Tuning an antibody against a Chloroflexota phage protein

The target is a phage protein from Chloroflexota, or possibly one domain of it: MSVQENVLRAAEDGIKTLLNQAFAEKFTFDPITVEATIDHYGEDNLNIVVVYDGDCNQLDPEKLNRVSTELASILAVFGFHNMPTESYIDKKEYPEWVALMSQAPWEQED

The starting binder is an antibody Fv: VH: QVQLQESGPGLVEPSGTLSLTCAVSGGSMNSGYWWTWVRQTPGTGLEWIGEIDDSGSTNYNPSLKSRVTISVDKSKNQFSLKLSSVIAADTAAYYCARNEKERRRMDYWGQGTLVTVSS VL: DIQMTQSPSSLSASVGDRVSITCRASQNVVLYLNWYQQKPGKAPKLLINAAQLLYSGVPSRVSGSGSGTDFTLTISSLQSEDFATYYCQQLRTLPRTFGQGTKVEIK

Folding the sequences together gives this model.
């Protein structure tokens, strides 16, 4: 069964508002992408990629953990109970990251 | 379906104690719910009073916390509200309701009961 | 306490009109916002849960949108049964505060 669209929208809206609250005007978070995935247990999950612009030394891991925890609570309201995977990509590195992720797995060195 | 019904005296003297009971039918008071009191006046609108779960854990509106007690009796499938030291401003319609903890979904309400505080 | 402010306080409309009611939270409530309908002499009735989830039995002409601090309830084509007072409520933090209400009246 695939993840419903309302769950994807709730994850995107939820993480954006939580990140903006947690980091105020010190960061921008754009783009944010949310995609349905299958984890290694075969269960439905979400992959969230957040591109940030700001000082990475100020991207406080305790604040990020609180964002993830509250996001999980929001998603439970929409019937989704797995913990999403979240990747935080520096805006400067994002073009290279996109190029790497568009390669077929057998084309990668490792 | 789950149904909630308020009962209690409709008239309370100033400085007295407002006491209401909510009877729950069509379902058990199991874990996963906050059993909730809300009141309503034309002047202040809807006001959340507080809530209790099946274990007896409570949350109260800070504005009322010193005067409010909510209790649960699972054997009778009921929960209750006591509001002490009442004043005219406590005149309101009082509702009981069920709030689902995980979904934060407050879908079942009693019909409400008017309580008047008069001298 | 998070204060919830609704706009407008009242409106007059005719059957078939599209109406929108807004709710603004004084602090971020993410998606933890419910909408209720209340008719005179009756308890509030849940319409929308979590800003956008339509409750069972509520007609599809009713919808909710928004996140964070700004939320909208929309009725796309008003029917006679929709003349009522509407309330938002935030459920992110305690106390679980309500808006002051929006009365939708017949023109």
């Amino acid at each position: 069964m695939s993840v419903q669209e309302n769950v994807l929208r709730a994850a995107e809206d939820g993480i954006k508002t939580l990140l903006n609250q947690a980091f105020a005007e010190k960061f921008t978070f754009d783009p944010i992408t949310v995609e349905a995935t299958i984890d290694h247990y075969g269960e439905d999950n979400l992959n969230i990629v957040v591109v940030y612009d700001g000082d990475c030394n100020q991207l406080d891991p305790e604040k990020l953990n609180r964002v993830s925890t509250e996001l999980a609570s929001i998603l439970a309201v929409f019937g989704f109970h797995n913990m999403p995977t979240e990747s935080y990509i520096d805006k400067k590195e994002y073009p290279e990251w996109v190029a790497l992720m568009s390669q077929a797995p057998w084309e990668q060195e490792d | 379906q789950v149904q909630l019904q308020e009962s209690g005296p409709g008239l309370v003297e100033p400085s007295g104690t407002l006491s209401l009971t909510c009877a729950v039918s069509g379902g058990s008071m199991n874990s996963g719910y906050w059993w909730t009191w809300v009141r309503q006046t034309p002047g202040t609108g809807l006001e959340w009073i507080g809530e209790i779960d099946d274990s007896g854990s409570t949350n109260y509106n800070p504005s009322l916390k010193s005067r409010v007690t909510i209790s649960v009796d699972k054997s009778k499938n009921q929960f209750s509200l006591k509001l002490s030291s009442v004043i005219a401003a406590d005149t309101a319609a009082y509702y009981c309701a069920r709030n689902e903890k995980e979904r934060r979904r407050m879908d079942y309400w009693g019909q409400g009961t008017l309580v008047t505080v008069s001298s | 306490d998070i204060q919830m402010t609704q706009s407008p306080s009242s409106l007059s409309a005719s059957v078939g009109d599209r109406v929108s009611i807004t709710c603004r939270a004084s602090q971020n409530v993410v998606l933890y916002l419910n909408w209720y309908q209340q008719k005179p002499g009756k308890a509030p009735k849940l319409l929308i849960n979590a800003a956008q989830l339509l409750y069972s039995g509520v007609p599809s002409r009713v919808s909710g949108s928004g996140s964070g601090t700004d939320f909208t309830l929309t009725i796309s084509s008003l029917q006679s049964e929709d003349f009522a007072t509407y309330y938002c409520q935030q459920l992110r933090t305690l106390p679980r505060t309500f808006g002051q209400g929006t009365k939708v009246e017949i023109k």

Binder residues carry H: for the heavy chain or L: for the light chain, and target residues have no prefix. Numbering runs sequentially along each chain, without an antibody scheme.

The site is mostly helical. One stretch supplies Ala10, Gly14, Thr17, Leu18 and Gln21, while another supplies Glu70 and a hydrophobic patch of Ile74, Ala76, Val77 and Phe78. The light chain's three binding loops make most of the starting contacts, with CDR-H3 reaching Ala76 and Val77. All structures and binding outcomes here are computed rather than measured.

Round 1 pairs H:Arg103→Lys/L:Leu91→Ala. The arginine, in CDR-H3, hydrogen-bonds to the Val77 backbone, while the leucine, in CDR-L3, has no lasting target contact. For binding, the pair is predicted to be beneficial, and it becomes the current lead. Lysine keeps the backbone bond, alanine stays off the target, and L:Leu31 gains contact with Ile74. The loops may settle better, but neither change can be credited alone.

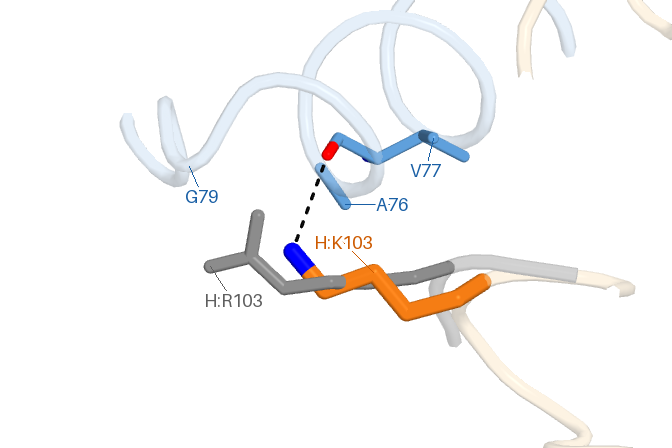
H:Arg103→Lys beside Ala76, Val77 and Gly79, with the old side chain gray, the new one orange and target residues blue. The close-ups each come from a single predicted structure, whose polar contacts are dashed; the description keeps to bonds found in a majority of the models.

Round 2 tries H:Glu102→Asp, shortening a CDR-H3 residue that rests against Ala76. Predicted affinity is greatly diminished versus the current lead. Aspartate only grazes Val77, the binder shifts, and the contacts of L:Asn28 with Gln21 and L:Leu31 with Ile74 disappear. Since the charge is unchanged, reach probably matters here.

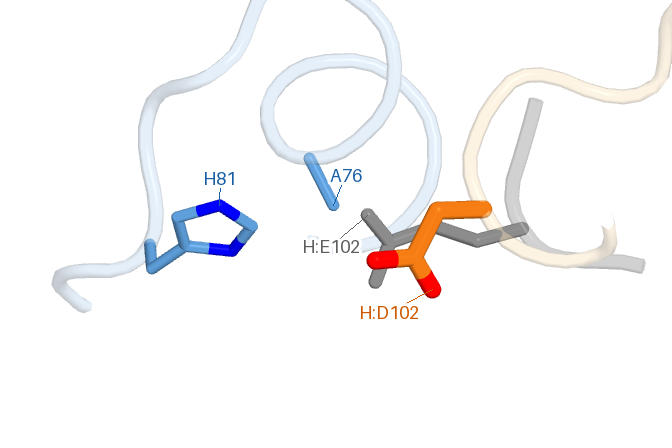
H:Glu102→Asp beside Ala76 and His81.

Round 3 makes L:Leu53→Phe in CDR-L2, where leucine lies against Val77 and Phe78. The variant is expected to bind far less tightly than the current lead. No reliable binding arrangement emerges, so crowding by the rigid ring is only a guess.

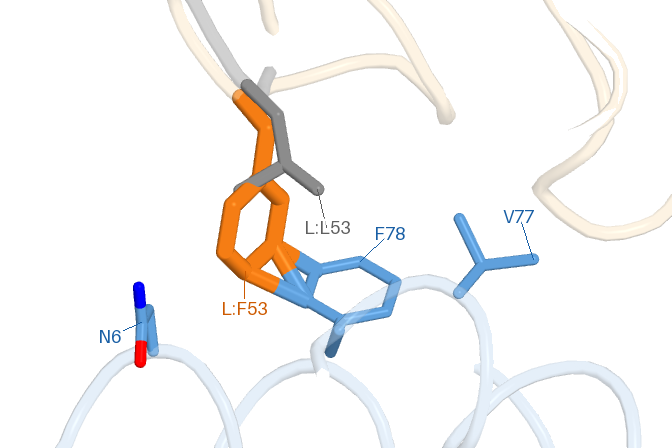
L:Leu53→Phe with Asn6, Val77 and Phe78.

Round 4 brings L:Tyr32→Phe in CDR-L1. The tyrosine touches Glu70 and Ile74 and hydrogen-bonds to the Ile74 backbone. The affinity prediction is an improvement over the current lead, and the change is kept. Phenylalanine retains only the packing with Ile74, while H:Lys103 now also leans on Val77. On this greasy surface, burying a hydroxyl may cost more than its hydrogen bond repays.

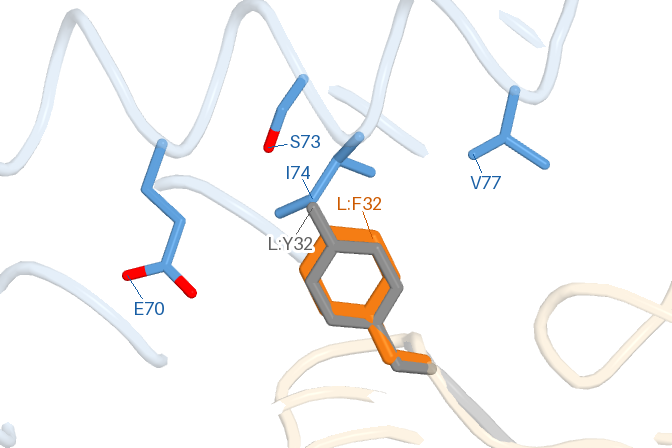
L:Tyr32→Phe among Glu70, Ser73, Ile74 and Val77.

Round 5 combines L:Phe32→Tyr/L:Gln52→Leu. The phenylalanine sits on Ile74, and the glutamine, in CDR-L2, on Phe78. The modelled variant performs on par with the current lead and is not adopted. Tyrosine recovers its backbone bond, and leucine reaches Arg9 as well as Phe78. However, H:Lys103 loses its Val77 packing, and H:Glu102 loses a hydrogen bond to His81 present in the current lead. Gains and losses may cancel.

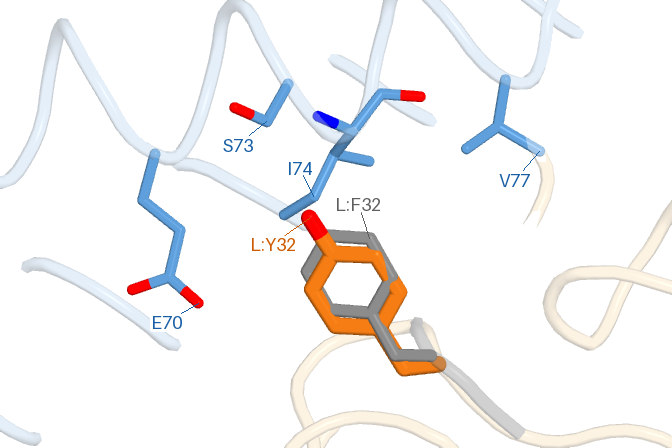
L:Phe32→Tyr among Glu70, Ser73, Ile74 and Val77.

Round 6, L:Phe32→Asn, swaps the ring on Ile74 for a small polar amide. This makes for a far worse predicted binder, one that cannot be placed on the target with confidence. Asparagine presumably lacks the hydrophobic surface that both phenylalanine and tyrosine offer Ile74.

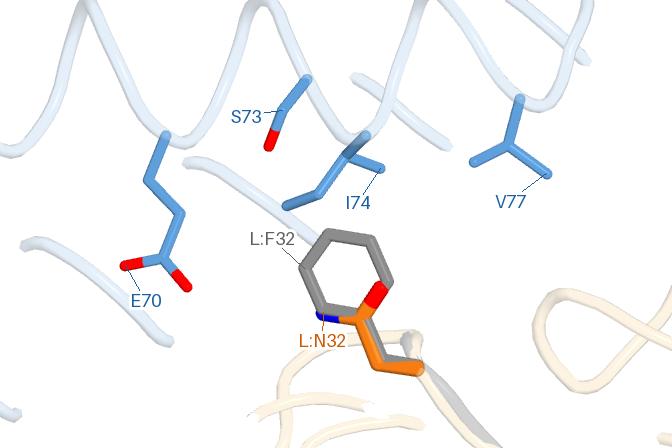
L:Phe32→Asn laid onto the earlier design's pose, with Glu70, Ser73, Ile74 and Val77.

Round 7 tests H:Glu102→Leu/L:Phe32→Gly. The glutamate touches Ala76 and bonds to His81, and the phenylalanine covers Ile74. The pair is computed to be highly detrimental to binding, with no dependable model of the complex. Leucine's side chain cannot hydrogen-bond and glycine has none to pack, so either change, or both, could be responsible.

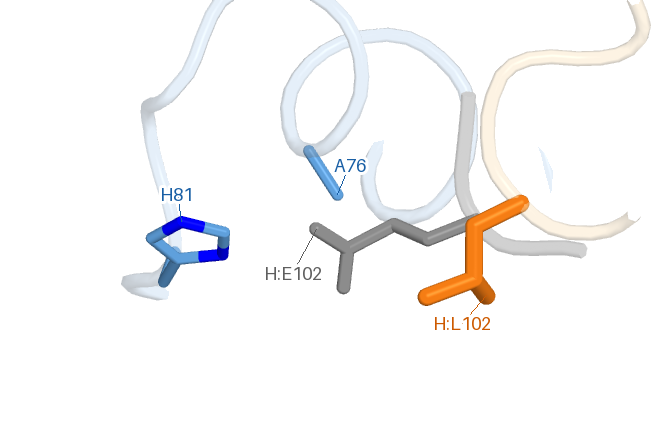
H:Glu102→Leu beside Ala76 and His81.

Round 8 makes L:Val30→Met in CDR-L1, where valine nestles among Gly14, Leu18 and Ile74. Predicted affinity is sharply diminished versus the current lead. Methionine keeps those neighbors and adds Thr17, and H:Arg104 gains a hydrogen bond to Ser73. Yet L:Asn28 loses its bonds to Thr17 and Gln21, and L:Leu31 leaves Ile74. The longer side chain may win its own contacts by displacing the rest of the loop.

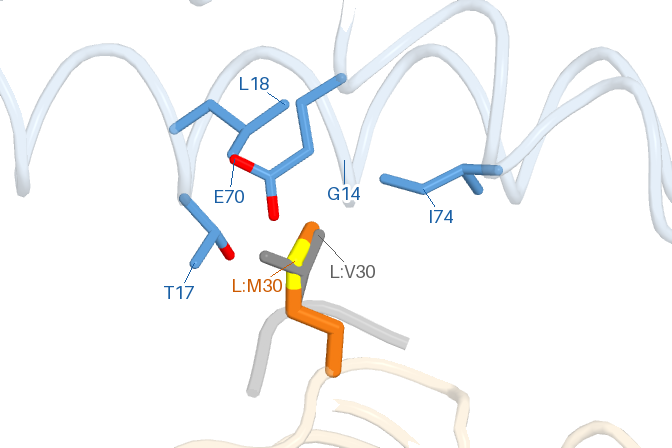
L:Val30→Met among Gly14, Thr17, Leu18, Glu70 and Ile74.

Round 9 tries L:Leu53→Tyr, replacing the leucine that meets Val77 and Phe78. This variant is expected to bind much less tightly than the current lead. Tyrosine holds only Phe78, L:Leu31 slips off that same residue, and L:Asn28 loses its Gln21 bond. Together with round 3, this suggests that an aromatic ring fits poorly here.

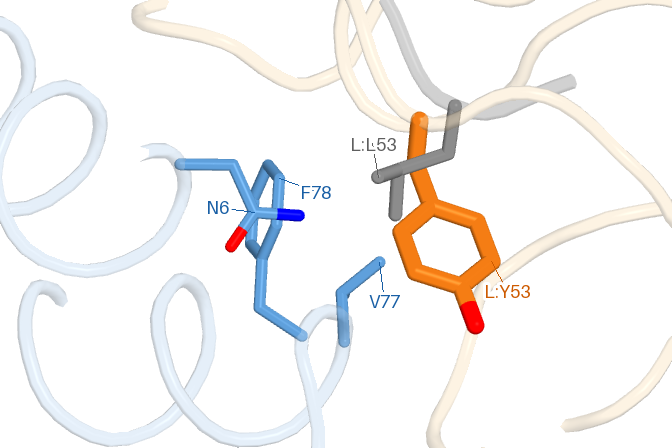
L:Leu53→Tyr with Asn6, Val77 and Phe78.

Round 10 introduces L:Gln52→Tyr, where glutamine touches only Phe78. Computed affinity shows an improvement over the current lead, and the change carries forward. Tyrosine keeps Phe78, spreads across Asn6, Arg9 and Ala10, and hydrogen-bonds to the Ala10 backbone. A broad ring with a polar tip seems well suited to bridging the two helical stretches.

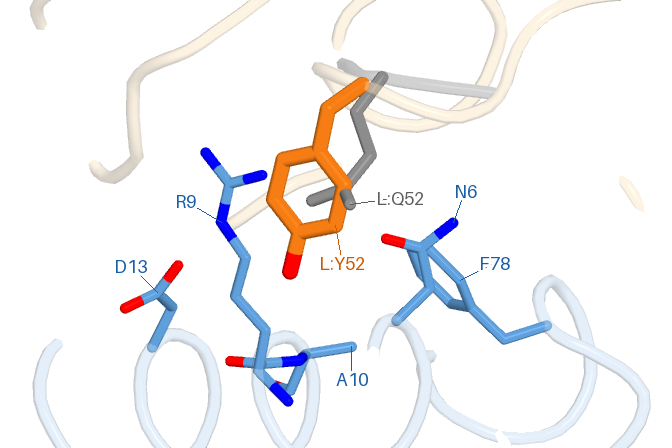
L:Gln52→Tyr among Asn6, Arg9, Ala10, Asp13 and Phe78.

Round 11 combines L:Val30→Ile/L:Arg92→Phe. The valine contacts Gly14, Leu18 and Ile74, while the arginine, in CDR-L3, hydrogen-bonds to Gln21 and forms a salt bridge with Glu70. The variant is predicted to perform far worse than the current lead. Isoleucine misses Gly14, and phenylalanine finds no stable partner. L:Tyr52 gains a bond to Asp13, but H:Glu102 lets go of Ala76 and His81, and L:Asn28 loses its Gln21 bond. Removing the salt bridge is a plausible cause, though the two changes cannot be separated here.

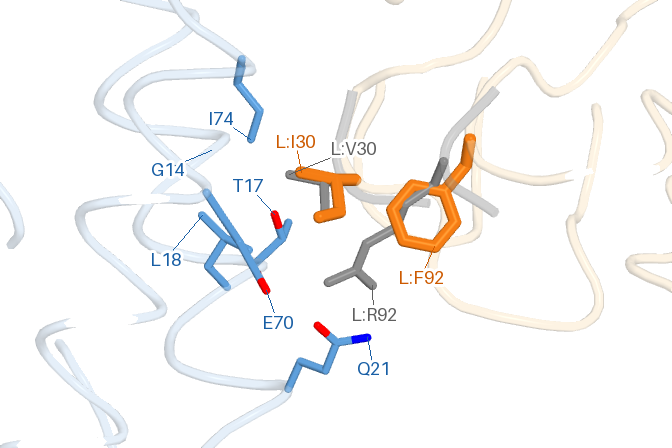
L:Val30→Ile/L:Arg92→Phe with Gly14, Thr17, Leu18, Gln21, Glu70 and Ile74.

Round 12, L:Ala50→Val, enlarges a CDR-L2 residue tucked against Val77 and Phe78. It makes for a worse binder in the prediction. Valine touches the same pair, but L:Leu31 loses Phe78, suggesting that the extra bulk crowds out a neighbor.

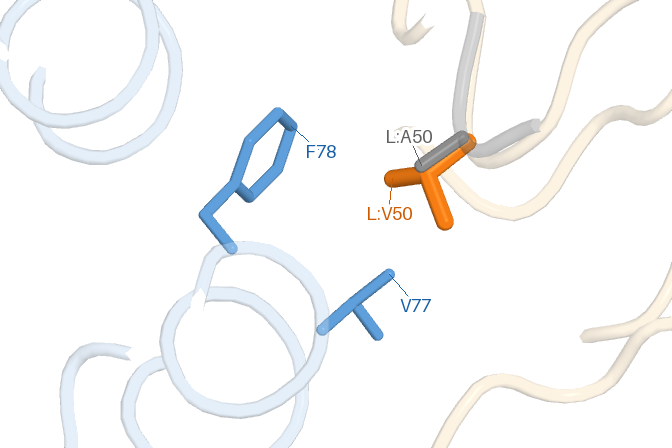
L:Ala50→Val beside Val77 and Phe78.

Round 13 revisits L:Leu53→Tyr, now with L:Tyr52 next door and the leucine touching just Phe78. The change is predicted to be detrimental to binding. The new ring keeps that contact, but L:Leu31 loses Phe78 and L:Tyr52 loses Asn6. The penalty is milder than in round 9, though the ring still appears to disturb nearby packing.

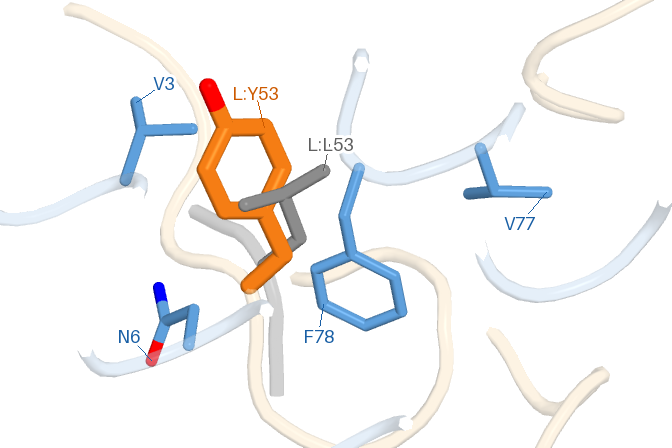
L:Leu53→Tyr with Val3, Asn6, Val77 and Phe78.

Round 14 makes H:Glu102→Arg, reversing the charge of the residue that rests on Ala76 and bonds to His81. Modelled affinity is diminished versus the current lead. Arginine merely brushes Val77 and His81. Given the aspartate result, this spot probably favors glutamate's combination of length and a hydrogen-bond-accepting tip.

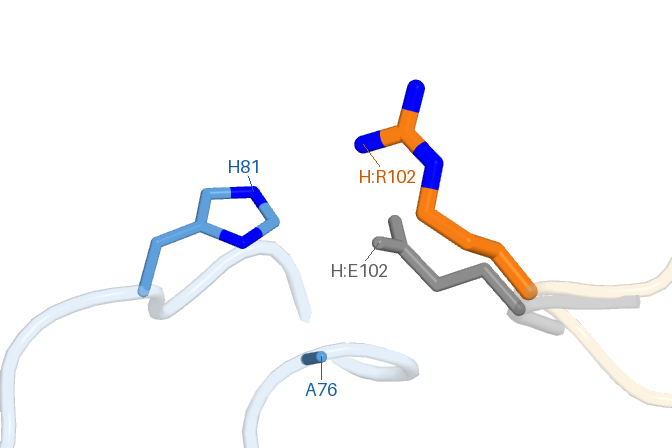
H:Glu102→Arg beside Ala76 and His81.

Round 15 tries L:Asn28→Tyr in CDR-L1. The asparagine lies against Gln21 and hydrogen-bonds to both it and the Thr17 backbone. By prediction, the variant may well bind as tightly as the current lead, which stays in place. Tyrosine rests on Thr17 and Gln21 without those bonds, and L:Val30 picks up Thr17. Added packing seems to compensate for the lost polar contacts.

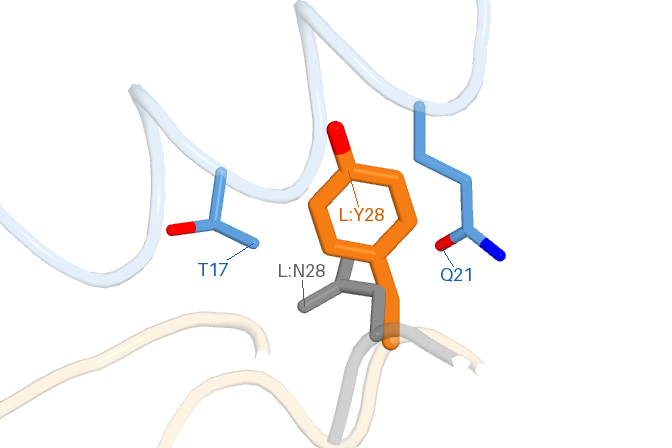
L:Asn28→Tyr beside Thr17 and Gln21.

Round 16 tests L:Arg92→Ser, replacing the partner of Gln21 and Glu70. Computed affinity shows a decline from the current lead. Serine makes no lasting contact, and the losses spread: H:Glu102 no longer bonds to His81, nor L:Asn28 to Gln21, and L:Val30 leaves Gly14. Arginine's reach and charge likely help steady the wider interface, which also fits round 11.

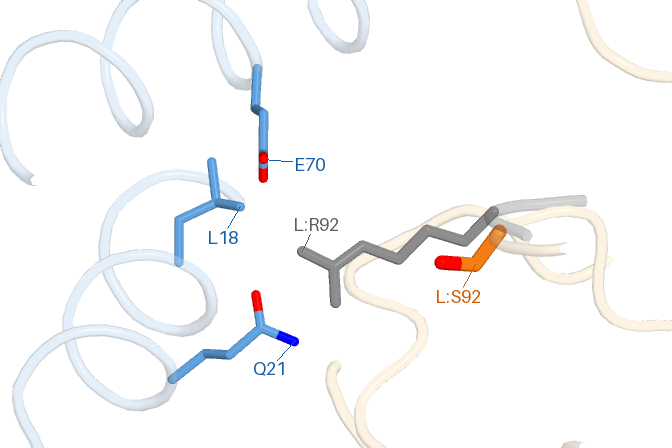
L:Arg92→Ser with Leu18, Gln21 and Glu70.

Round 17 makes L:Asn49→Ala, at a framework position that only skims Val77. The modelled variant performs on par with the current lead and is not kept. Alanine has no persistent target contact, so the asparagine probably contributes little. L:Leu31 also loses Phe78, which means that loss alone does not readily explain the declines in rounds 9, 12 and 13.

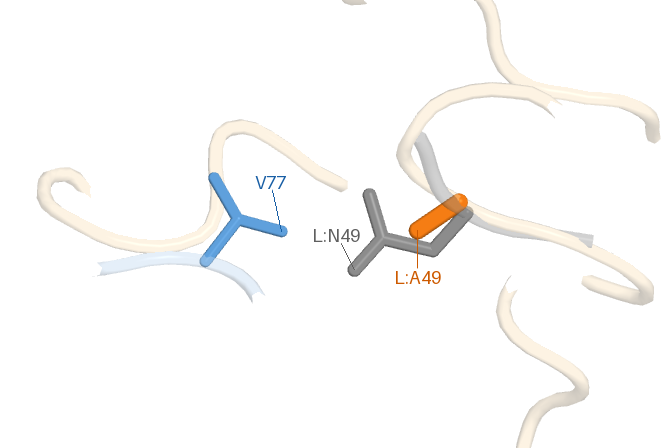
L:Asn49→Ala beside Val77.

The best design overall comes from round 10 and carries H:Arg103→Lys/L:Tyr32→Phe/L:Gln52→Tyr/L:Leu91→Ala. It is predicted to bind far better than the start, with a confidently modelled interface.

Its sequence is: VH: QVQLQESGPGLVEPSGTLSLTCAVSGGSMNSGYWWTWVRQTPGTGLEWIGEIDDSGSTNYNPSLKSRVTISVDKSKNQFSLKLSSVIAADTAAYYCARNEKEKRRMDYWGQGTLVTVSS VL: DIQMTQSPSSLSASVGDRVSITCRASQNVVLFLNWYQQKPGKAPKLLINAAYLLYSGVPSRVSGSGSGTDFTLTISSLQSEDFATYYCQQARTLPRTFGQGTKVEIK

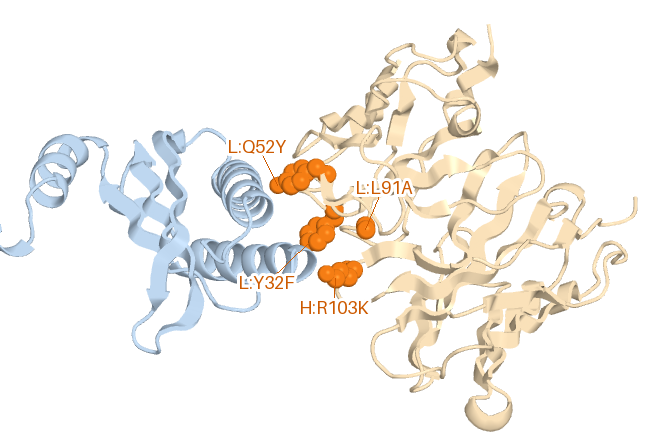
The whole final complex, with the target pale blue, the binder pale orange and side chains that differ from the start as orange spheres.

The predictions favor a binder that fits closely around the target's Ile74, Val77 and Phe78. That means compact side chains at L:Val30 and L:Ala50, aliphatic packing from L:Leu31 and L:Leu53, and a nonpolar ring at L:Phe32. Extra size is rewarded at L:Tyr52, which spans from Phe78 to Asn6, Arg9 and Ala10.

Around that core, they favor long polar side chains: L:Arg92 for Glu70 and Gln21, and H:Glu102 for Ala76 and His81. H:Lys103 holds the Val77 backbone, though its contribution is never separated from that of L:Ala91. There is some freedom at L:Asn28, which tolerates tyrosine, and at L:Asn49, which tolerates alanine. The changes to avoid, on these predictions, are rings in place of L:Leu53, more bulk at L:Val30 or L:Ala50, small residues in place of L:Phe32, and any that give up the reach or charge of H:Glu102 or L:Arg92.